The target is Elongin-A from Bryopsida.

Target sequence: MVVSLLEFCVRSAIDNLQYLSDVGETDIQLLKRILPHCNADQLNHIETSTKGRDLSPITDELWRKCYGRRFGEDAVEMVKERMSSRKCKFKWRQLYQAKVREQDEIQRKGVNRLRELYKEQNSRKFRSIRYSTPKC

Starting binder sequence: MSEEELKQVLQFLVLFEIINEEKEKNKIPKIDFDEILSNVDEEELDKLIEAAKEEKEEFEPKERKKRLDVIEKRAKEFKKELRKKRRKRK

Folding the sequences together gives this model.
């Protein structure tokens, strides 16, 4: 089966999304075809790099999907309900990035607790460690 | 290839020039135009060349015009390679 030139172009663009940045002059129908294939990091890079153009009409739904994939569809529905009940509107990019920051903070605190526990155990054992563990 | 499809292909080729500029900064091998154009015949290449020339004549930003120049040049070079292959076939 022969792949059309257009299909080959679409596939090539999808395979190279990580190198895409400023799309301010890129045709909107082309963006609608390729941006759904971006992960959250790629999507964020493209939106950050693109000046003079608001991509949110295309990307807001994509960010909602990213949120659902990472945090679960139940979490999406909870956020929708919270926005409705508080009569506020946030873009899903902002909601996604805020949720990531929240989870990174929880993880950082957990790691710090483990590091403090490890330091405490090493302090108790430090006076008995006189043999060196070789590092080549 | 329809005229609408041709314009879409041209838009992708401009996008690939943007991608290739970023790849060059990171010393990554560029998207290979020869592979993209591998099944395009001389008539379609002529249409691509004319489409690129037509878009360059619009009031376009300088960066887009430079990218269209690159695409036109590469298409002409590929057309020349196709003609060499036909001449060598006896």
């Amino acid at each position: 089966m022969v792949v059309s030139l257009l299909e080959f172009c679409v596939r090539s663009a999808i395979d190279n999304l990580q190198y895409l940045s400023d799309v301010g002059e890129t045709d909107i129908q082309l963006l609608k075809r390729i941006l759904p294939h971006c992960n959250a990091d790629q999507l964020n890079h493209i939106e950050t790099s693109t000046k003079g153009r608001d991509l949110s009409p295309i990307t807001d739904e994509l960010w909602r999907k990213c949120y659902g994939r990472r945090f679960g569809e139940d979490a999406v529905e909870m956020v929708k309900e919270r926005m409705s009940s508080r009569k506020c509107k946030f873009k899903w990019r902002q909601l996604y990035q805020a949720k990531v920051r929240e989870q990174d903070e929880i993880q950082r605190k957990g790691v710090n607790r483990l590091r403090e526990l490890y330091k405490e155990q090493n302090s108790r054992k430090f006076r008995s460690i006189r043999y060196s563990t070789p590092k080549c | 290839m329809s005229e609408e499809e041709l314009k879409q292909v041209l838009q992708f080729l401009v996008l690939f020039e943007i991608i290739n500029e970023e790849k060059e900064k990171n010393k990554i091998p560029k998207i290979d135009f020869d592979e993209i154009l591998s099944n395009v015949d001389e008539e379609e290449l002529d249409k691509l060349i004319e489409a690129a020339k037509e878009e360059k004549e619009e009031f376009e930003p300088k960066e887009r015009k430079k990218r269209l120049d690159v695409i036109e040049k590469r298409a002409k070079e590929f057309k020349k390679e196709l003609r060499k292959k036909r001449r060598k076939r006896k």

Every structure and outcome here comes from computational prediction, and none from measurement.

## Variant 1

Is the binder variant Q11→M + E35→A predicted to improve on the running best, the starting design?

Result: No, roughly equal.

In the binder's first helix, Q11 rests against target D27, whereas methionine turns to target L30, a natural partner for a nonpolar chain. In the second helix, alanine gives up most of the contact with target F8. Binder R64 and R67 gain polar links to target E25, but there is no net benefit, and neither substitution is kept.

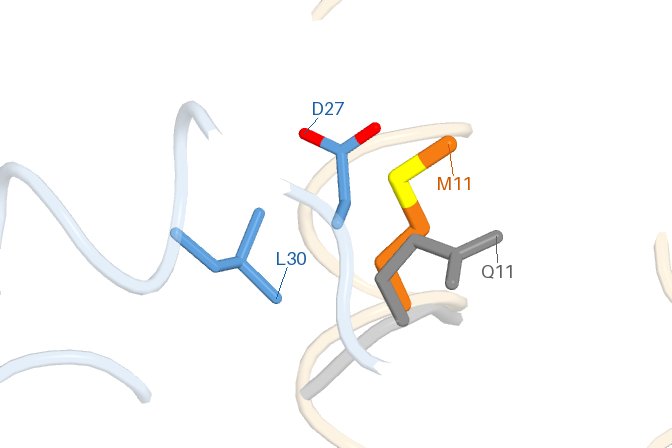
Q11→M is shown near target D27 and L30, with the old side chain gray, the new one orange and target residues blue. Each close-up shows one of several predicted models, with close polar atoms joined by dashes; the text goes by what most predictions agree on, which may be fewer bonds.

## Variant 2

Is predicted binding lower or higher after Q8→K + I36→T?

Result: Neither; essentially the same.

Lysine lies against target L6 as glutamine does, and threonine takes over isoleucine's contact with target F8. Both probably offer enough hydrocarbon to do the same job. The running best stays.

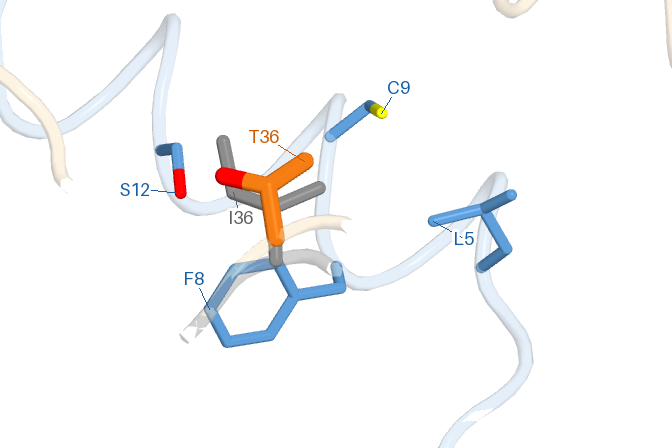
I36→T is shown with target L5, F8, C9 and S12.

## Variant 3

Is F12→A + R64→K expected to bind better than the running best, worse, or the same?

Result: The same.

Binder F12, in the first helix, covers target L6, C9, V10, A13, L30 and I34, while alanine reaches only C9. Lysine, in the fourth helix, loses a glancing contact with target E25. The contacts do not explain why shedding so much packing costs so little. Neither substitution is adopted.

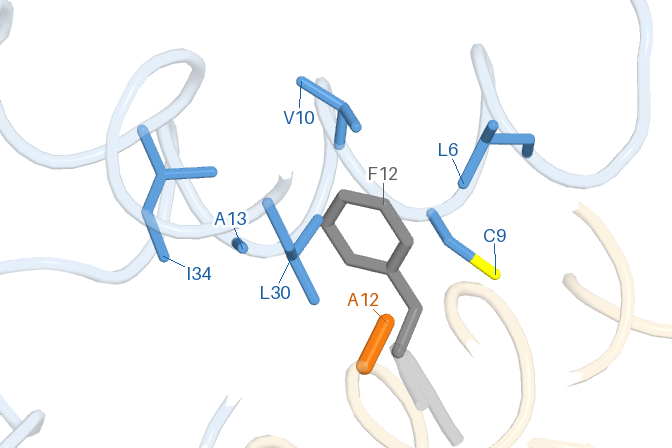
F12→A is shown with target L6, C9, V10, A13, L30 and I34.

## Variant 4

F16→K + V40→A: keep or toss?

Result: Toss; predicted binding worsens greatly.

Binder F16, a turn beyond F12, lies over target C9, S12 and A13. Such small side chains let a flat ring sit close to their helix, but lysine only grazes S12. Since alanine at loop position 40 still meets target L5, losing the ring is the likelier cause.

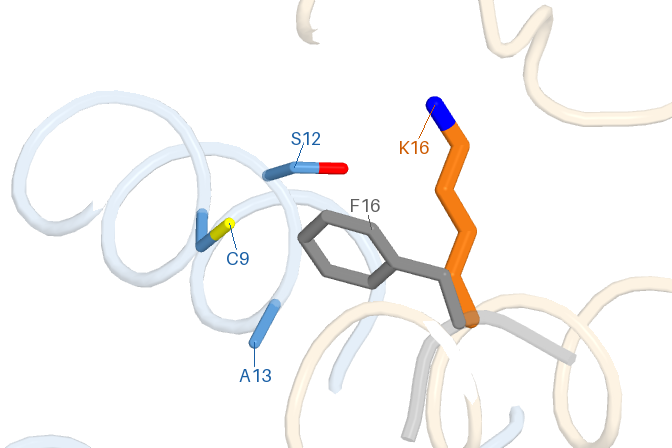
F16→K is shown with target C9, S12 and A13.

## Variant 5

Is F12→Y + I19→L predicted to be an improvement on the running best?

Result: No, roughly equal.

Tyrosine covers the same hydrophobic patch as phenylalanine. Further along the first helix, leucine keeps isoleucine's contacts with target Y19 and L20 but loses N16. These conservative substitutions appear tolerated, though neither is carried forward.

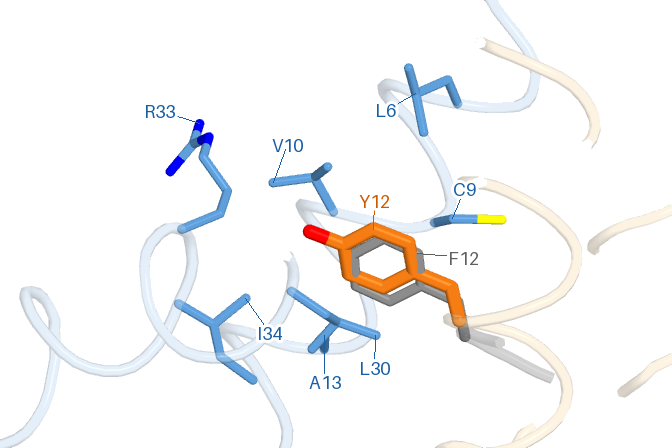
F12→Y is shown with target L6, C9, V10, A13, L30, R33 and I34.

## Variant 6

Does F16→Q + E22→D lower or raise computed binding?

Result: It is much lower.

Glutamine forms a hydrogen bond with target S12 but leaves C9 and A13. Aspartate, late in the first helix, trades packing against target Y19 for a hydrogen bond to S21. The new polar bonds apparently cannot repay the lost packing, and either substitution may contribute. Both are dropped.

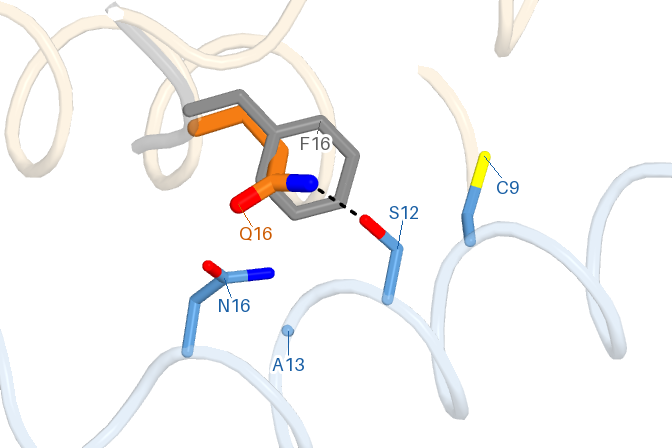
F16→Q is shown with target C9, S12, A13 and N16.

## Variant 7

For predicted binding, is F12→L + E22→P better, worse or the same?

Result: Worse.

Leucine holds only part of the ring's patch, target C9, V10 and L30, and proline loses the contact with target Y19. Because even alanine is tolerated at binder position 12, suspicion falls on proline, which lacks the backbone hydrogen a helix uses for bonding. The pair is discarded.

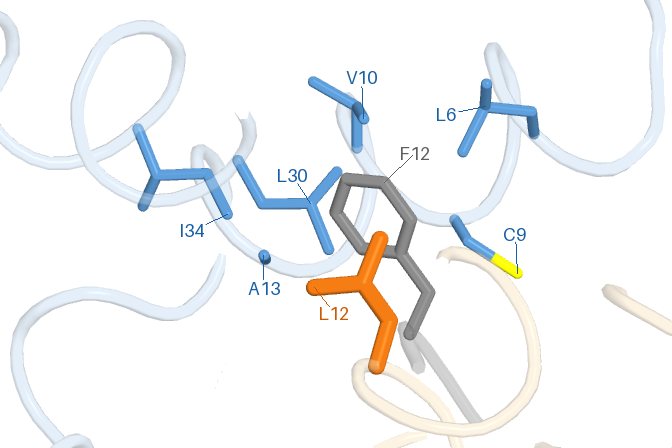
F12→L is shown with target L6, C9, V10, A13, L30 and I34.

## Variant 8

I28→V + R64→N: keep or toss?

Result: Either; predicted binding is essentially unaffected.

In the loop after the binder's first helix, the shorter valine still reaches target Y19, which may be all this position needs. Binder positions 64 and 61 both lose touch with target E25, suggesting those contacts matter little. The running best is unchanged.

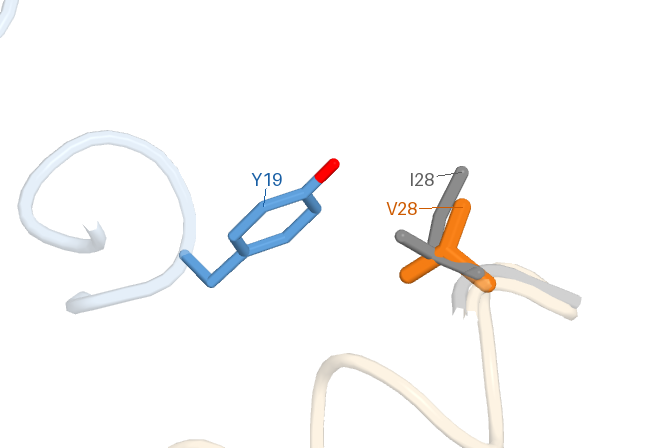
I28→V is shown beside target Y19.

## Variant 9

Do the predictions make L15→H + P61→R an improvement?

Result: No, a step backward.

Binder L15, in the first helix, sits against target L20 and L30. Histidine keeps L20, adds V23 and hydrogen-bonds to T26, but loses L30. Arginine gives up the loop proline's contact with target E25. A polar ring may fit poorly among these leucines, though the two effects cannot be separated. Neither substitution is kept.

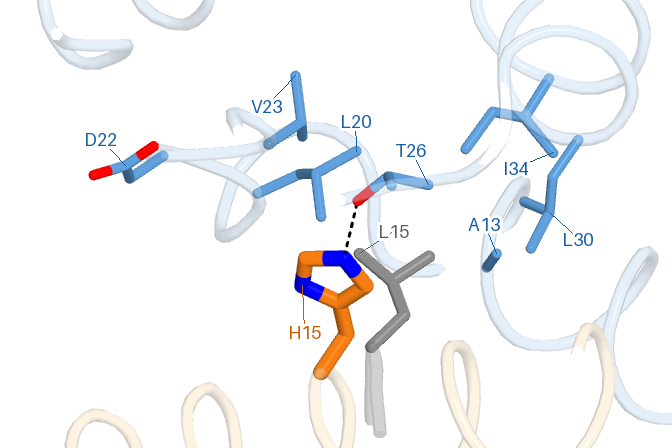
L15→H is shown among target residues including L20, V23, T26 and L30.

## Variant 10

Is modelled binding lower or higher after I19→F + R64→V?

Result: Far lower.

Phenylalanine retains target N16 and L20 but exchanges Y19 for A13, and binder L15 loses its hold on target L20. Valine makes no lasting contact, just like the tolerated replacements at binder position 64. The bulky ring therefore probably disturbs the neighboring packing, and the variant is set aside.

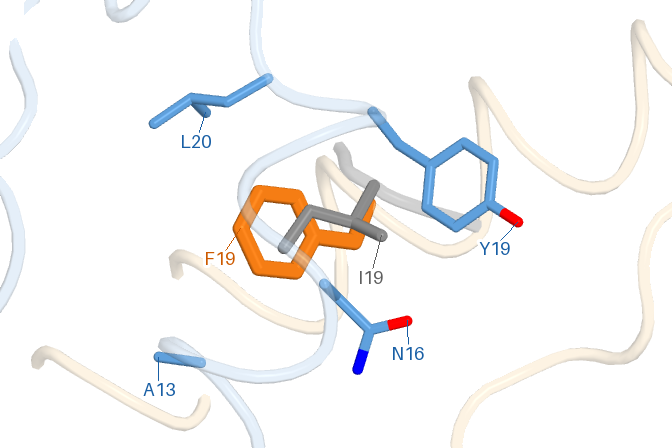
I19→F is shown with target A13, N16, Y19 and L20.

## Variant 11

Is L15→F + I28→R expected to bind better, worse or the same?

Result: Worse.

Phenylalanine keeps target L20 and L30 and adds A13, T26 and I34, while arginine still lies against target Y19. The contacts alone do not explain the decline; the ring may crowd its site, or the charge may suit the loop poorly. Both substitutions are dropped.

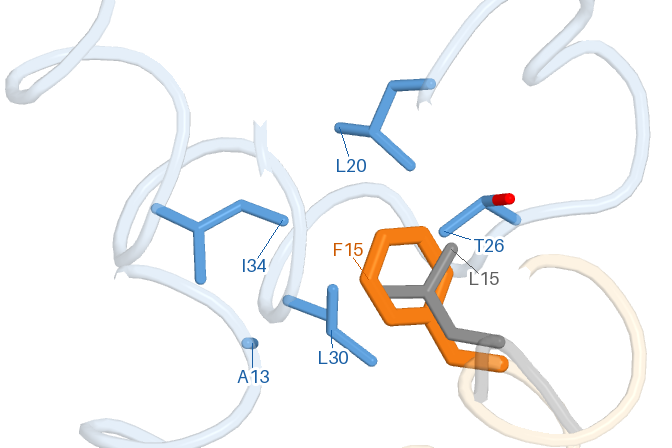
L15→F is shown with target A13, L20, T26, L30 and I34.

## Variant 12

F12→I + R64→F: keep or toss?

Result: Either; computed binding hardly changes.

Isoleucine retains target C9, V10 and L30, and the new ring at binder position 64 finds no stable partner. Leucine touches those same residues in variant 7, which strengthens the case against the proline there. The running best stands.

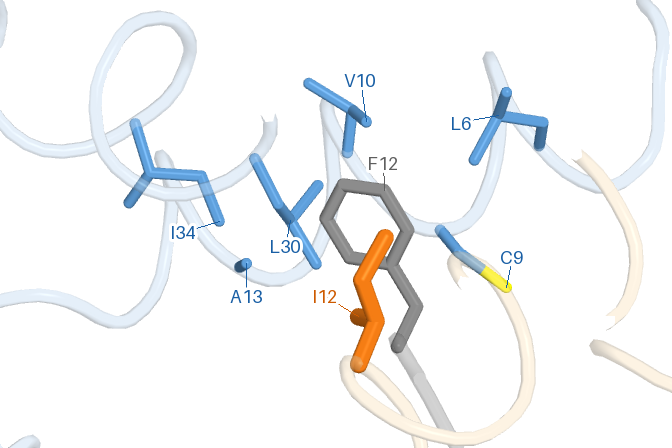
F12→I is shown with target L6, C9, V10, A13, L30 and I34.

## Variant 13

Is F16→T + I31→L predicted to improve on the running best?

Result: No, a step backward.

Threonine loses the ring's contacts with target C9, S12 and A13, whereas leucine preserves the binder loop's contact with target N16. The likely trouble is that threonine is too short to cover the patch. Neither substitution goes forward.

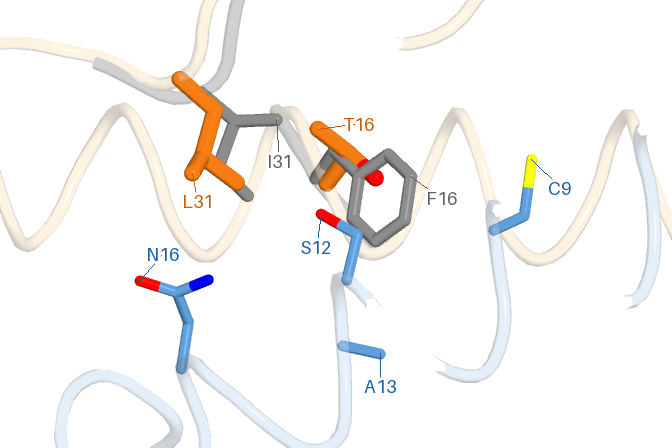
F16→T + I31→L is shown with target C9, S12, A13 and N16.

## Variant 14

Is predicted binding lower or higher after V9→A + I36→V?

Result: Neither; essentially the same.

Alanine, in the first helix, keeps target L5 but releases L6, which binder E5 now touches. Valine still meets target F8. This end of the interface seems to accept smaller side chains, and the starting design remains the running best.

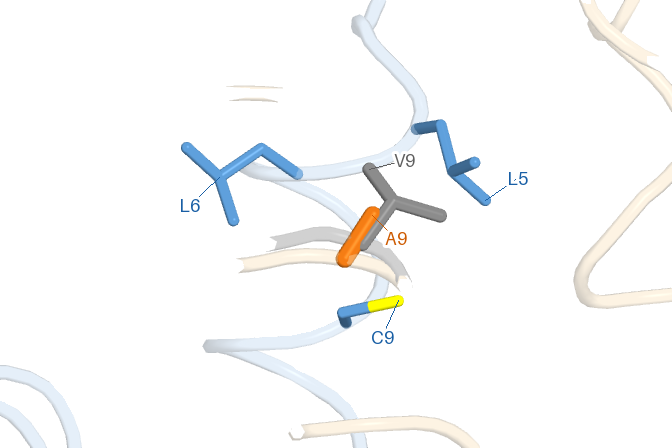
V9→A is shown with target L5, L6 and C9.

## Variant 15

For modelled binding, is F16→A + I19→F better, worse or the same?

Result: Much worse.

Alanine leaves target C9, S12 and A13, and the new phenylalanine holds only target L20, losing N16 and Y19. Binder F12 also slips off target L6, V10 and I34. A ring at binder position 19 apparently cannot stand in for one at 16, and the pair is rejected.

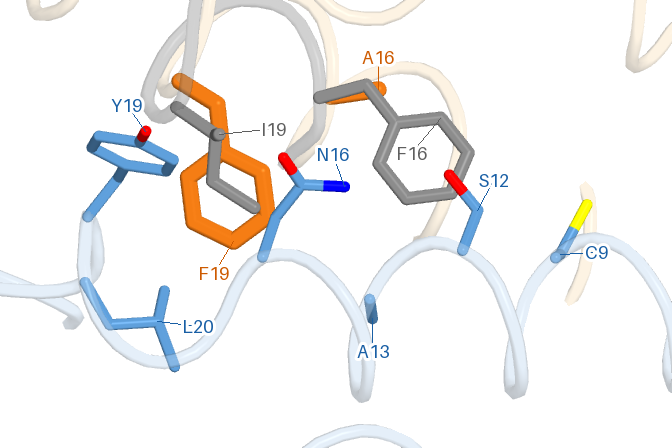
F16→A + I19→F is shown with target C9, S12, A13, N16, Y19 and L20.

## Variant 16

I31→V + F59→A: keep or toss?

Result: Keep; predicted binding improves.

Both positions lie in binder loops. Isoleucine rests against target N16, whereas valine only brushes S12 and N16, and position 59 has no persistent target contact before or after. Elsewhere, binder E5 gains target L6 and binder L15 gains target T26, while binder V40 loses target L5.

The local contacts do not explain the gain. Smaller loop residues may let the binder settle differently, but neither substitution can be credited alone. Both enter the running best.

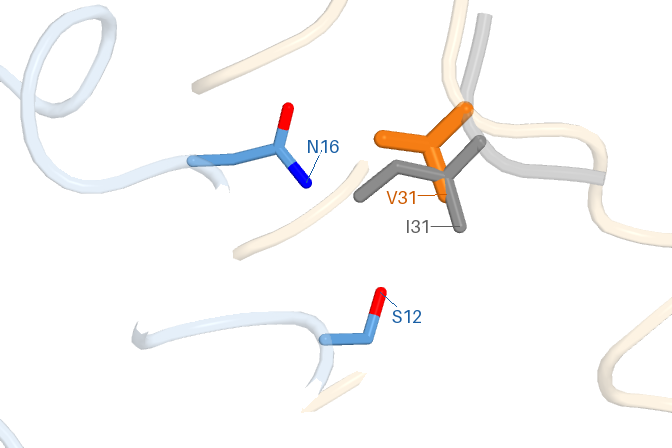
I31→V is shown with target S12 and N16.

## Variant 17

Is adding I18→V + P61→K predicted to improve on this new running best?

Result: Yes, an improvement.

In the first helix, I18 only skims target Y19, L20, S21 and D22, while valine settles against L20 and S21. Lysine replaces proline's contact with target E25 by a hydrogen bond to the backbone of target K51. Binder R67 gains a salt bridge to target D22, and binder E5 leaves target L6.

A closer fit against the target's loop and the new polar links may both help, though their shares are unknown. Both substitutions are kept.

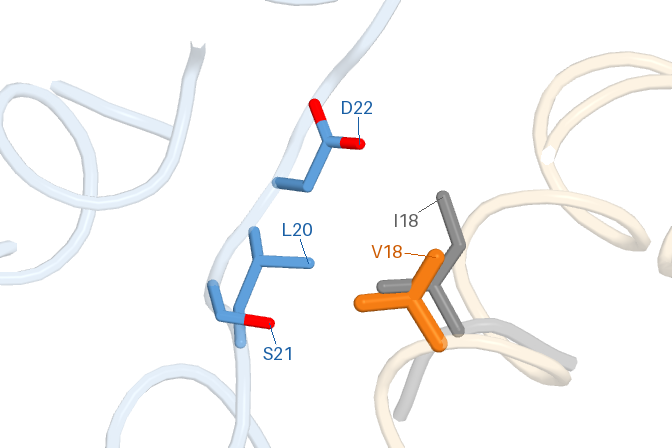
I18→V is shown with target L20, S21 and D22.

## What the target wants

The overall best design carries I18→V + I31→V + F59→A + P61→K. It is predicted to bind far better than the start, and its interface is modelled with confidence.

Final binder sequence: MSEEELKQVLQFLVLFEVINEEKEKNKIPKVDFDEILSNVDEEELDKLIEAAKEEKEEAEKKERKKRLDVIEKRAKEFKKELRKKRRKRK

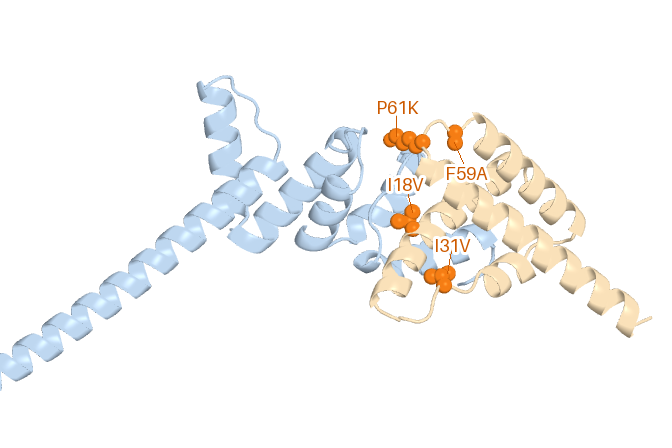
The final complex is shown with the target pale blue, the binder pale orange and the side chains that differ from the start as orange spheres.

The predictions favor a binder whose first helix presents a hydrophobic face built on F16, L15 and I19. Position 16 does best with phenylalanine over target C9, S12 and A13, since every variant replacing it fares worse. Positions 15 and 19 favor medium aliphatic side chains around target L20: leucine at 15, and isoleucine or leucine at 19. Binder F12 touches a broad patch yet accepts alanine, isoleucine or tyrosine, so extensive contact need not mean importance.

Around this face, the predictions favor valine at binder position 31 paired with alanine at 59, and valine at 18 paired with lysine at 61. Polar links complete the modelled interface, from binder Q11, K23, K61 and R67 to target D27, N16, the K51 backbone and D22, respectively.

They disfavor small or polar residues at binder position 16, rings at 15 or 19, and proline at 22, although each of these lessons is inferred from substitutions made in pairs.